# Supplementary Note: Substitutions in a Nanobody Against a DUF370 Domain-Containing Protein

The target is a DUF370 domain-containing protein from Eubacteriales; the sequence used may cover only one of its domains. The binder is a nanobody of 125 residues. No variant here has been tested at the bench: structures and effects on binding alike are computed by a model.

Target sequence: MYVHLGADLSIPFHMIVGIFDLDAIPESAEDTLAFMARAEKDAKLDLLVPDIPRSLIVSLDRSYLSAVSAQTLRARCSDQKHLQYEDLK

Starting design: QVQLVETGGGLVQAGGSLRLSCAASGRSISRYTVAWFRQAPGTEREFVALINPGGDINYADSVKGRFVISRDNDKNMAYLQMNSLKSEDTAIYYCGAQKYGIKLLSTDPRFYLYWGQGTQVTVSS

The predicted pose of the binder on its target:
């Protein structure tokens, strides 16, 4: 089961650790900025399209900057959880 | 907290030069990416040039070869030398600082936490 993050990229749903909204970055978003800086330094931060990023997707092995909104991505992940839960039953 | 103040703006004829200064206080900016942005009436703030803590420099295509960014960490200053000025360079110029220097986000004004009040540059024909 894969979640489309934008551009041509989809990743397995179970790899997603978190989705962060970049449209609402407040002055106090230092933890998110520090994380992104470390991920970039380690060559583990990817910009999916040359457009203004709206979300940060943190996965188990790397992170992505996507032009897709965090709200849209969270909805895609919620749909995947719903399908998995129904399969288990 | 970092405070930034821009100086050096003014009126200049096309083809002329100006040097903008960005004075920082409160903390050393040596670990910050410092960038210049500009805003003309009725437009959004536009990236001009940046210099990160490692000394990497990036310019907007519209200013490459004409503008030179530099910094002096001992004086807690950054500079923008603007040469061969054109009427389309007319704008308020802002200096901004970003603590972590994220290259992929370095031209996006949303990720700059500290800003000066701006200095007006007017290029007449």
């Amino acid at each position: 089961m894969y979640v489309h993050l934008g551009a041509d990229l989809s990743i397995p749903f179970h790899m997603i650790v978190g989705i962060f909204d970049l449209d609402a970055i407040p002055e106090s978003a230092e933890d998110t900025l520090a994380f992104m800086a470390r991920a970039e330094k380690d060559a583990k931060l990817d910009l999916l399209v040359p457009d203004i990023p709206r979300s940060l997707i943190v996965s188990l092995d790397r992170s992505y900057l996507s032009a897709v909104s965090a709200q849209t991505l969270r909805a895609r992940c919620s749909d995947q959880k719903h399908l998995q839960y129904e399969d288990l039953k | 907290q970092v405070q930034l103040v821009e100086t050096g703006g003014g009126l200049v004829q096309a083809g002329g030069s100006l040097r903008l200064s960005c004075a920082a206080s409160g903390r050393s900016i040596s670990r910050y990416t410092v960038a210049w942005f500009r805003q003309a009436p009725g437009t959004e703030r536009e990236f001009v040039a940046l210099i990160n803590p490692g000394g990497d420099i990036n310019y907007a295509d519209s200013v490459k070869g004409r503008f030179v960014i530099s910094r002096d960490n001992d004086k807690n200053m950054a500079y923008l030398q603007m040469n061969s000025l054109k009427s389309e360079d007319t704008a308020i110029y802002y200096c901004g600082a970003q603590k972590y220097g994220i290259k992929l986000l370095s031209t996006d004004p949303r990720f700059y936490l500290y800003w000066g009040q701006g200095t007006q540059v007017t290029v007449s024909s």

Residues are numbered sequentially along each chain, not by an antibody scheme.

In its modelled pose, the starting design holds the target almost entirely through its third loop, CDR3. Binder Lys99 forms a salt bridge with target Glu30. Beside it, binder Tyr100 and Ile102 lie against a helical surface made of target Leu33, Ala34, Met36 and Ala37. The backbones of binder Lys103 and Leu104 hydrogen-bond to target Glu40, while the Leu104 side chain reaches target Leu45, Leu47 and Leu65. Binder Leu105 rests on target Met36, Pro53 and Leu65. Further along, the Arg110 side chain pairs with target Asp23 and hydrogen-bonds to the backbone of target Leu22 and Pro53, and binder Phe111 covers target Leu22, Ile25 and Leu33. The site is thus greasy in its middle and acidic around it.

## 1. p.Lys99Tyr

The first substitution replaces the CDR3 lysine whose positive charge pairs with target Glu30. Tyrosine is large and aromatic but carries no charge.

The interface with the target after p.Lys99Tyr is predicted to be plausibly less stable, and the starting design remains the current lead. The model places the new side chain without confidence, so its contacts cannot be read. The likely reason is the lost charge pair, which a neutral tyrosine cannot replace.

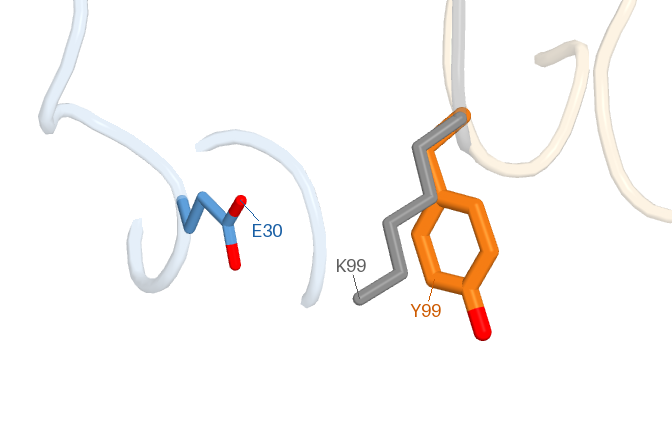
Close-up of p.Lys99Tyr laid onto the earlier design's pose, with the old side chain in gray, the new one in orange and the target's Glu30 in blue. In every panel, a dashed line is a polar contact in that particular model; the text goes by what most predictions agree on, which may be fewer bonds.

## 2. p.Asp108His

Asp108 lies late in CDR3 and makes only marginal contact with target Ile52. Histidine exchanges its negative charge for a larger ring.

Binding to the target under p.Asp108His is predicted to be improved, and this variant becomes the current lead. His108 now lies against target Ile52 and Pro53. Elsewhere, binder Tyr100 gains contact with target Glu30, and binder Arg110 with target Asp23. The ring probably covers this nonpolar patch better than a small acid does.

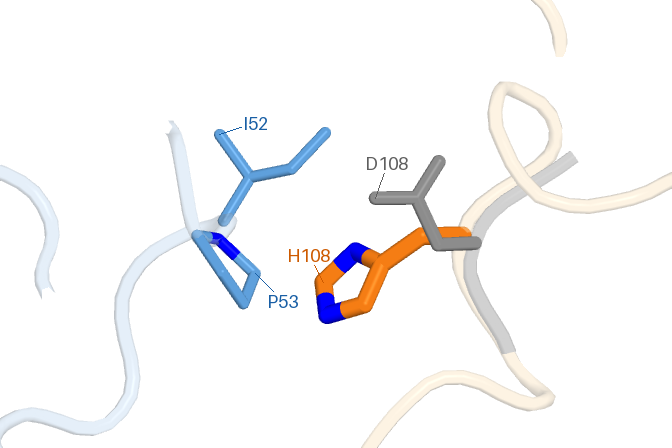
Close-up of p.Asp108His, with the old side chain in gray, the new one in orange and the target's Ile52 and Pro53 in blue.

## 3. p.Leu105Asp/p.Arg110Trp/p.Phe111Leu

Three CDR3 residues change together. In the current lead, Leu105 covers target Met36, Pro53 and Leu65. Arg110 pairs with target Asp23 and hydrogen-bonds to the backbone of target Leu22 and Pro53. Phe111 sits on target Leu22 and Ile25.

The predicted affinity of the p.Leu105Asp/p.Arg110Trp/p.Phe111Leu variant, set against the running best, comes out far behind, so the lead stands. None of the three new side chains has a dependable position in the model. An acid among nonpolar residues and the loss of arginine's charge could both contribute, but their shares cannot be separated.

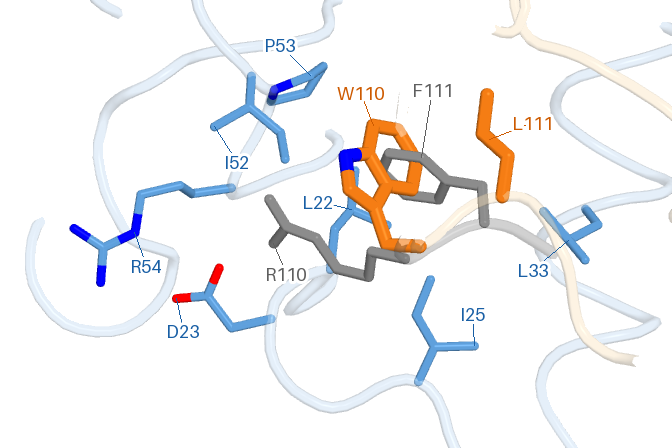
Close-up of p.Arg110Trp and p.Phe111Leu laid onto the earlier design's pose, with old side chains in gray, new ones in orange and target residues including Leu22, Asp23, Ile25 and Pro53 in blue.

## 4. p.Arg31Leu

Arg31 belongs to CDR1 and has no lasting contact with the target. Leucine removes its charge and shortens the side chain.

Should p.Arg31Leu be adopted, the target is expected to be held about equally tightly; the current lead is kept. Leu31 finds no steady contact either. Binder Phe111 picks up target Pro53, while binder Tyr100 loses its contact with target Glu30. A side chain that does not engage the target probably has little influence on binding.

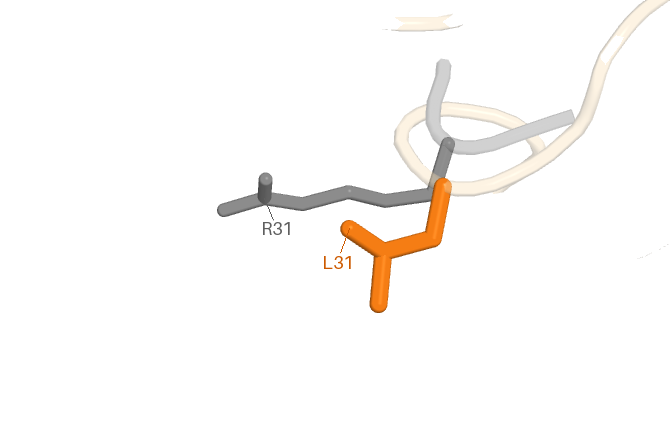
Close-up of p.Arg31Leu, with the old side chain in gray, the new one in orange and no target residue close enough to be drawn.

## 5. p.Leu105Phe

Leu105 returns, this time alone. It touches target Met36, Pro53 and Leu65, and phenylalanine keeps the nonpolar character while adding an aromatic ring.

It would seem from the prediction that p.Leu105Phe leaves affinity for the target lower, and the lead does not change. The pose of Phe105 is too uncertain to interpret. Since both residues are nonpolar, the difference plausibly lies in size and shape.

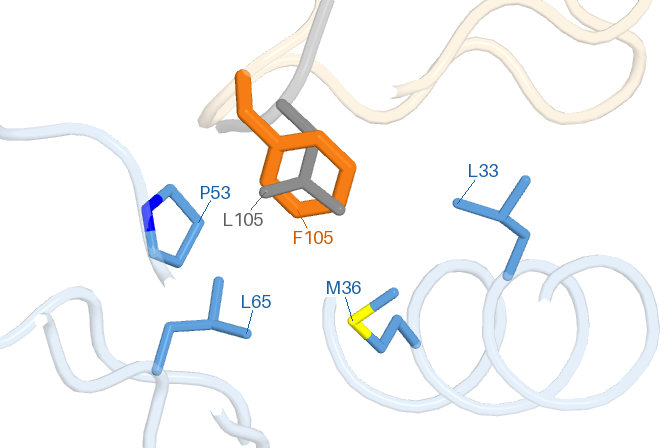
Close-up of p.Leu105Phe, with the old side chain in gray, the new one in orange and the target's Leu33, Met36, Pro53 and Leu65 in blue.

## 6. p.Tyr100Gly

Tyr100 spreads over target Glu30, Leu33, Ala34 and Ala37. Glycine has no side chain to put in its place.

The interface with the target after p.Tyr100Gly is predicted to be plausibly less stable, and the current lead holds. The model gives no trustworthy arrangement around Gly100. The simplest inference is that the aromatic contact with the helix is lost and nothing fills the space.

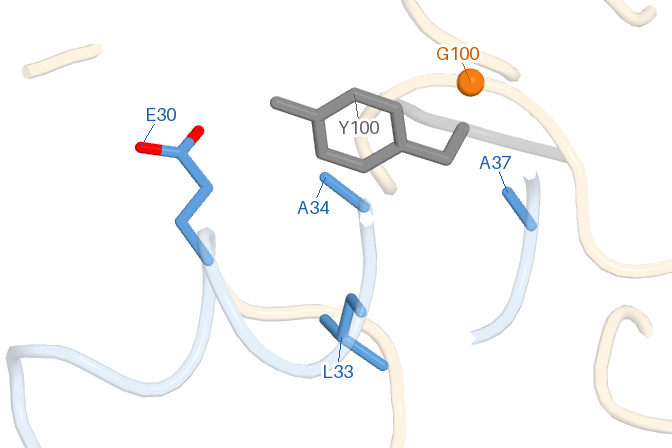
Close-up of p.Tyr100Gly, with the old side chain in gray, the new one in orange and the target's Glu30, Leu33, Ala34 and Ala37 in blue.

## 7. p.Ile102Lys

Ile102 sits on target Leu33, Met36 and Ala37, all nonpolar. Lysine brings a long, positively charged side chain, with target Glu40 in the neighborhood.

Binding to the target under p.Ile102Lys is predicted to be severely impaired, so the lead is retained. Lys102 has no reliable placement. A charge set against a nonpolar surface is a likely cause, and the nearby acid evidently does not compensate in the model.

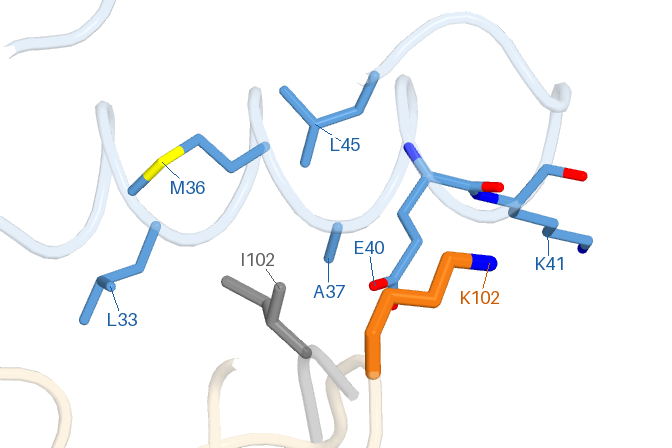
Close-up of p.Ile102Lys laid onto the earlier design's pose, with the old side chain in gray, the new one in orange and target residues including Leu33, Met36, Ala37 and Glu40 in blue.

## 8. p.Tyr100Leu/p.Arg110Met/p.Phe111Leu

This variant replaces two aromatic residues and an arginine with aliphatic or thioether side chains. Tyr100 contacts target Glu30, Leu33, Ala34 and Ala37; Arg110 engages target Asp23 and the backbone of target Leu22 and Pro53; Phe111 covers target Leu22 and Ile25.

The predicted affinity of the p.Tyr100Leu/p.Arg110Met/p.Phe111Leu variant, set against the running best, comes out far behind, and the lead remains. All three replacements are poorly resolved in the model. Nonpolar character is largely kept or increased, so the missing arginine charge and aromatic rings are the likelier losses, in unknown proportion.

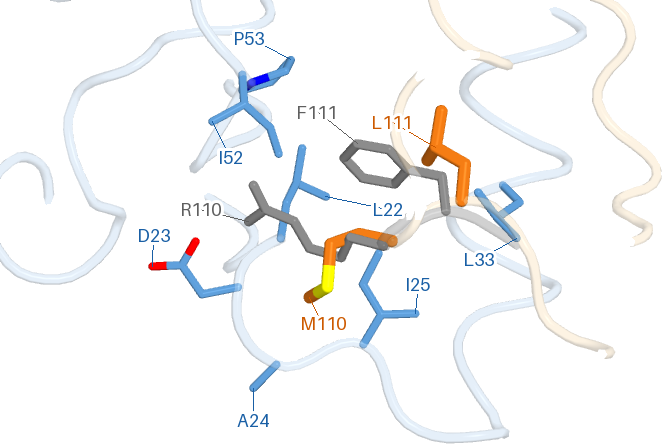
Close-up of p.Arg110Met and p.Phe111Leu laid onto the earlier design's pose, with old side chains in gray, new ones in orange and target residues including Leu22, Asp23, Ile25 and Pro53 in blue.

## 9. p.His108Asp/p.Leu113Ala

The first substitution restores the original aspartate where His108 now covers target Ile52 and Pro53. The second trims Leu113, which touches target Leu33, to alanine.

Should p.His108Asp/p.Leu113Ala be adopted, the target is expected to be held more weakly, and the current lead is unaffected. Neither new side chain is placed with confidence. Loss of the histidine fits the earlier comparison at position 108; whether the smaller residue at 113 adds to the harm is not resolved.

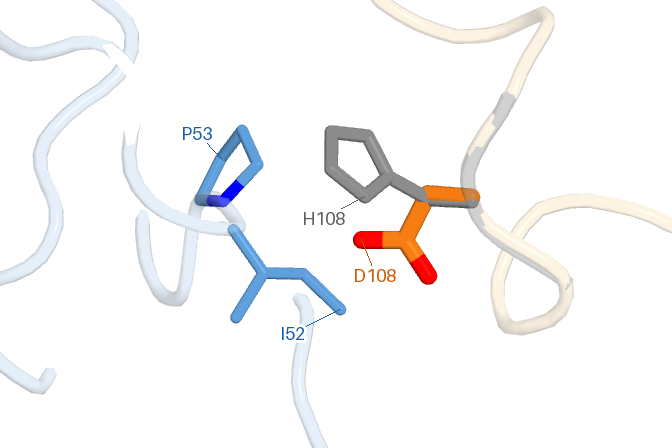
Close-up of p.His108Asp laid onto the earlier design's pose, with the old side chain in gray, the new one in orange and the target's Ile52 and Pro53 in blue.

## 10. p.Ile102Val

Ile102, in contact with target Leu33, Met36 and Ala37, becomes valine: still branched and nonpolar, but slightly smaller.

It would seem from the prediction that p.Ile102Val leaves affinity for the target about where it was, and the lead is not replaced. Val102 keeps target Met36 and Ala37 but no longer reaches target Leu33. The shared shape and polarity probably explain the small effect.

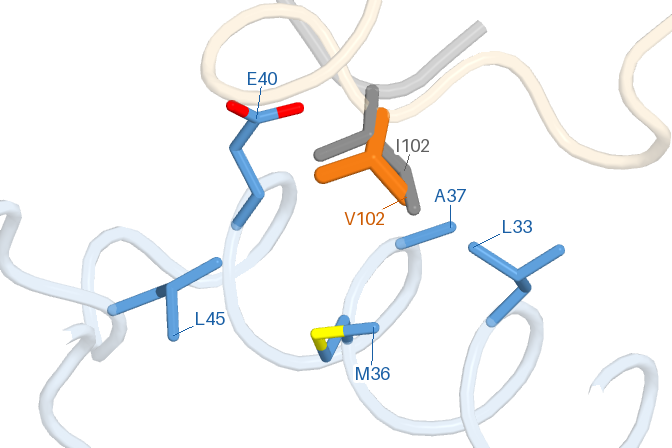
Close-up of p.Ile102Val, with the old side chain in gray, the new one in orange and target residues including Leu33, Met36 and Ala37 in blue.

## 11. p.Lys99Asn/p.Tyr100Trp/p.Ile102Tyr

Three residues near the start of CDR3 change at once. Lys99 pairs with target Glu30, Tyr100 lies over target Glu30, Leu33, Ala34 and Ala37, and Ile102 covers target Leu33, Met36 and Ala37.

The interface with the target after p.Lys99Asn/p.Tyr100Trp/p.Ile102Tyr is predicted to be plausibly far less stable, and the current lead carries on. The model cannot settle where the new side chains go. Asparagine lacks lysine's charge and the other two residues add bulk, but no single substitution can be blamed.

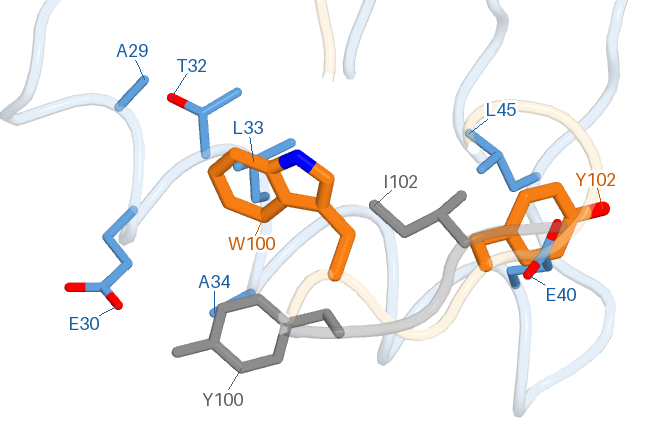
Close-up of p.Tyr100Trp and p.Ile102Tyr laid onto the earlier design's pose, with old side chains in gray, new ones in orange and target residues including Glu30, Leu33, Ala34 and Glu40 in blue.

## 12. p.Ile102Phe

Ile102 is exchanged for phenylalanine, which is nonpolar like isoleucine but larger and aromatic. The contacts at stake are again target Leu33, Met36 and Ala37.

Binding to the target under p.Ile102Phe is predicted to be impaired, leaving the lead in place. Phe102 has no well-defined pose. Because valine is tolerated here, the extra size of the ring is a plausible cause.

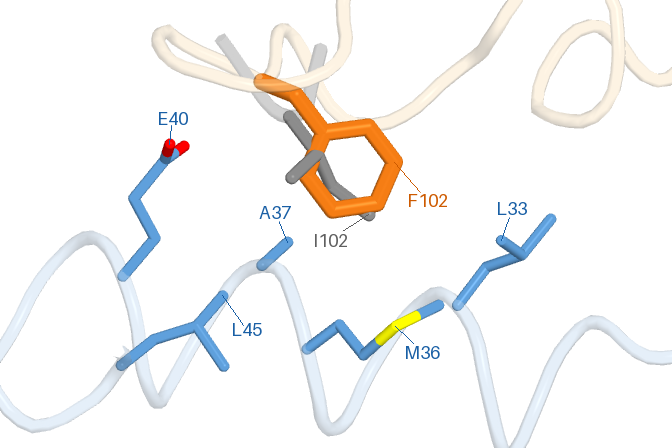
Close-up of p.Ile102Phe, with the old side chain in gray, the new one in orange and target residues including Leu33, Met36 and Ala37 in blue.

## 13. p.Tyr114Arg

Tyr114, near the end of CDR3, makes no steady contact with the target. Arginine places a positive charge near target Glu27 and Glu30.

The predicted affinity of the p.Tyr114Arg variant, set against the running best, comes out about even, and the lead is kept. Arg114 does form a salt bridge with target Glu27. The contacts do not explain why this brings no net gain.

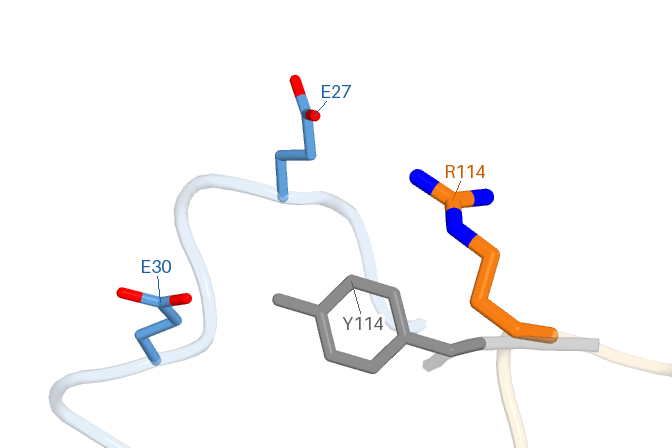
Close-up of p.Tyr114Arg, with the old side chain in gray, the new one in orange and the target's Glu27 and Glu30 in blue.

## 14. p.Tyr100Asp/p.Gly101Leu/p.Phe111Glu

Two aromatic residues become acids, and the glycine between Tyr100 and Ile102 becomes leucine. Tyr100 contacts target Glu30, Leu33, Ala34 and Ala37; Gly101 only grazes target Glu40; Phe111 covers target Leu22 and Ile25.

Should p.Tyr100Asp/p.Gly101Leu/p.Phe111Glu be adopted, the target is expected to be held far more weakly, so the lead stays. No clear pose emerges for the three residues. New negative charges facing nonpolar and acidic target residues are a likely problem, though the part played by Leu101 is unknown.

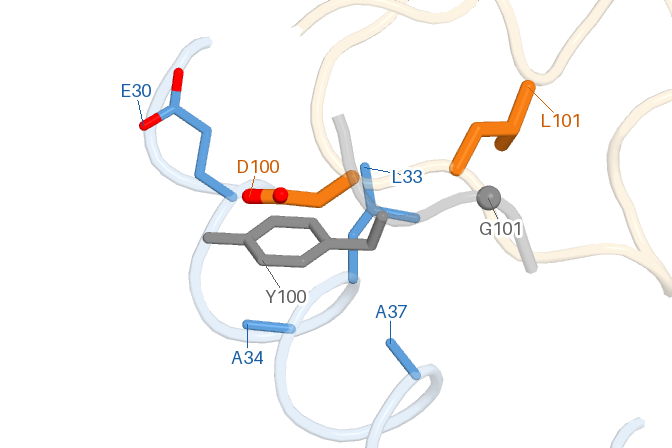
Close-up of p.Tyr100Asp and p.Gly101Leu, with old side chains in gray, new ones in orange and the target's Glu30, Leu33, Ala34 and Ala37 in blue.

## 15. p.Gly101Tyr/p.Leu105Phe

Gly101, which only grazes target Glu40, becomes tyrosine. Leu105, seated on target Met36, Pro53 and Leu65, becomes phenylalanine once more, now in company.

It would seem from the prediction that p.Gly101Tyr/p.Leu105Phe leaves affinity for the target higher, and this variant becomes the current lead. Phe105 contacts target Leu22, Ile25, Met36 and Pro53 but gives up Leu65. Tyr101 itself has only slight contact with target Ala37 and Glu40. Since p.Leu105Phe alone is predicted to weaken binding, the gain appears to depend on Tyr101, though its few contacts do not show how.

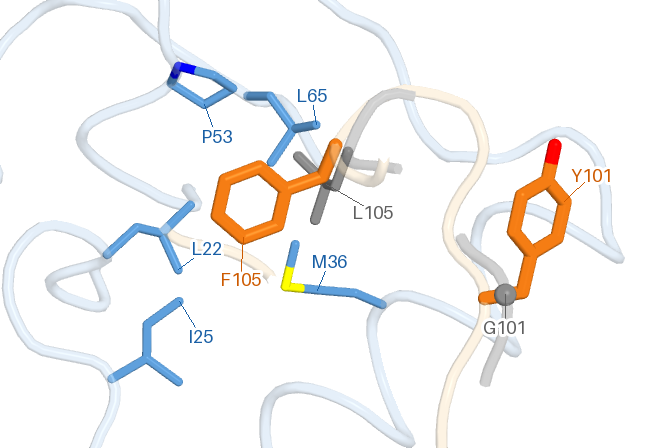
Close-up of p.Gly101Tyr and p.Leu105Phe, with old side chains in gray, new ones in orange and the target's Leu22, Ile25, Met36, Pro53 and Leu65 in blue.

## 16. p.Phe105Leu

Position 105 goes back to leucine while Tyr101 stays. The phenylalanine being removed touches target Leu22, Ile25, Met36 and Pro53.

The interface with the target after p.Phe105Leu is predicted to be plausibly more stable, and the variant becomes the current lead. Leu105 regains target Leu65 and keeps Met36 and Pro53, while binder His108 loses its contact with target Pro53. With or without Tyr101, the model prefers leucine here, probably because its smaller side chain suits this patch better.

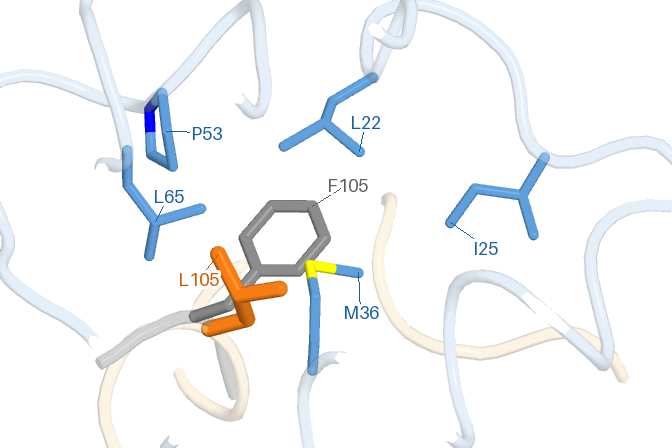
Close-up of p.Phe105Leu, with the old side chain in gray, the new one in orange and the target's Leu22, Ile25, Met36, Pro53 and Leu65 in blue.

## 17. p.Ser28Thr/p.Gly54Asp/p.Ile57Thr

These substitutions lie outside CDR3: Ser28 in CDR1, Gly54 and Ile57 in CDR2. None of the three residues has steady contact with the target.

Binding to the target under p.Ser28Thr/p.Gly54Asp/p.Ile57Thr is predicted to be improved, and the variant becomes the lead. The new residues do not steadily touch the target either, so the contacts leave the gain unexplained, and it cannot be assigned to any one of them.

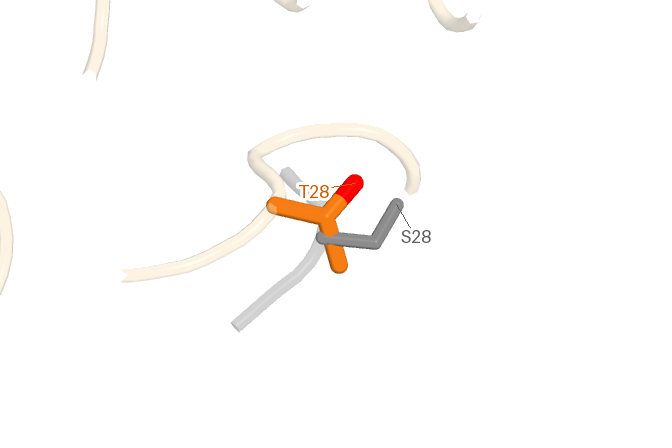
Close-up of p.Ser28Thr, with the old side chain in gray, the new one in orange and no target residue close enough to be drawn.

## The final design

The last variant is the best of the series, and its predicted binding is far better than that of the starting design. It carries p.Ser28Thr/p.Gly54Asp/p.Ile57Thr/p.Gly101Tyr/p.Asp108His.

Final design: QVQLVETGGGLVQAGGSLRLSCAASGRTISRYTVAWFRQAPGTEREFVALINPDGDTNYADSVKGRFVISRDNDKNMAYLQMNSLKSEDTAIYYCGAQKYYIKLLSTHPRFYLYWGQGTQVTVSS

Its modelled interface is confident. Lys99 keeps its salt bridge with target Glu30, to which Tyr100 now also hydrogen-bonds. His108 hydrogen-bonds to the backbone of target Pro50 and touches target Asp51 and Ile52. Arg110 now rests on target Ile52, without its earlier pairing to Asp23, and Leu113 meets target Pro26 and Glu27.

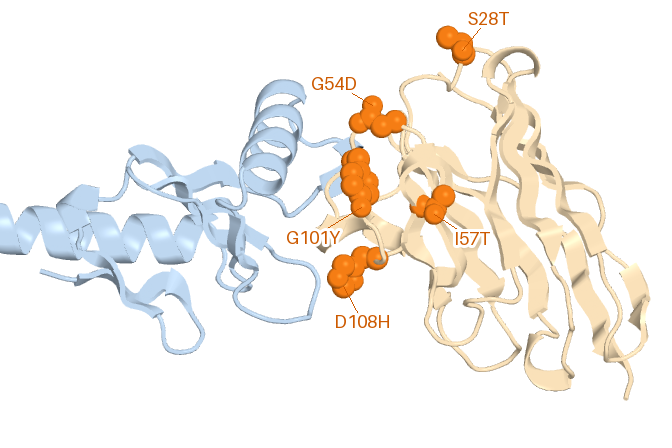
The whole final complex, with the target in pale blue, the binder in pale orange and the side chains that differ from the starting design as orange spheres.

## What this target wants from a binder

The predictions favor a CDR3 that sets nonpolar side chains on the middle of the site and positive or neutral polar ones toward its acids. At position 99, they favor lysine, facing target Glu30, over neutral tyrosine. At 100, they favor tyrosine over glycine; leucine, tryptophan and aspartate appear only in combinations that fare badly. At 102, a compact, branched nonpolar residue is preferred: isoleucine and valine are nearly equivalent, phenylalanine is worse and lysine much worse. At 105, leucine beats phenylalanine in both settings compared.

Histidine is favored over aspartate at 108, and tyrosine at 101 appears helpful for reasons the contacts do not reveal. Lys103 and Leu104 hold target Glu40 through their backbones throughout, but neither is varied. Arg110, Phe111 and Leu113 change only alongside other residues, so their individual importance remains open. Positions 31 and 114 tolerate the single changes tried, and the joint gain from 28, 54 and 57 is a reminder that residues away from the interface can matter in the model.

What the predictions advise against is a charge placed on the nonpolar helix surface, extra bulk at 102 or 105, and, more tentatively, acids facing this acidic target.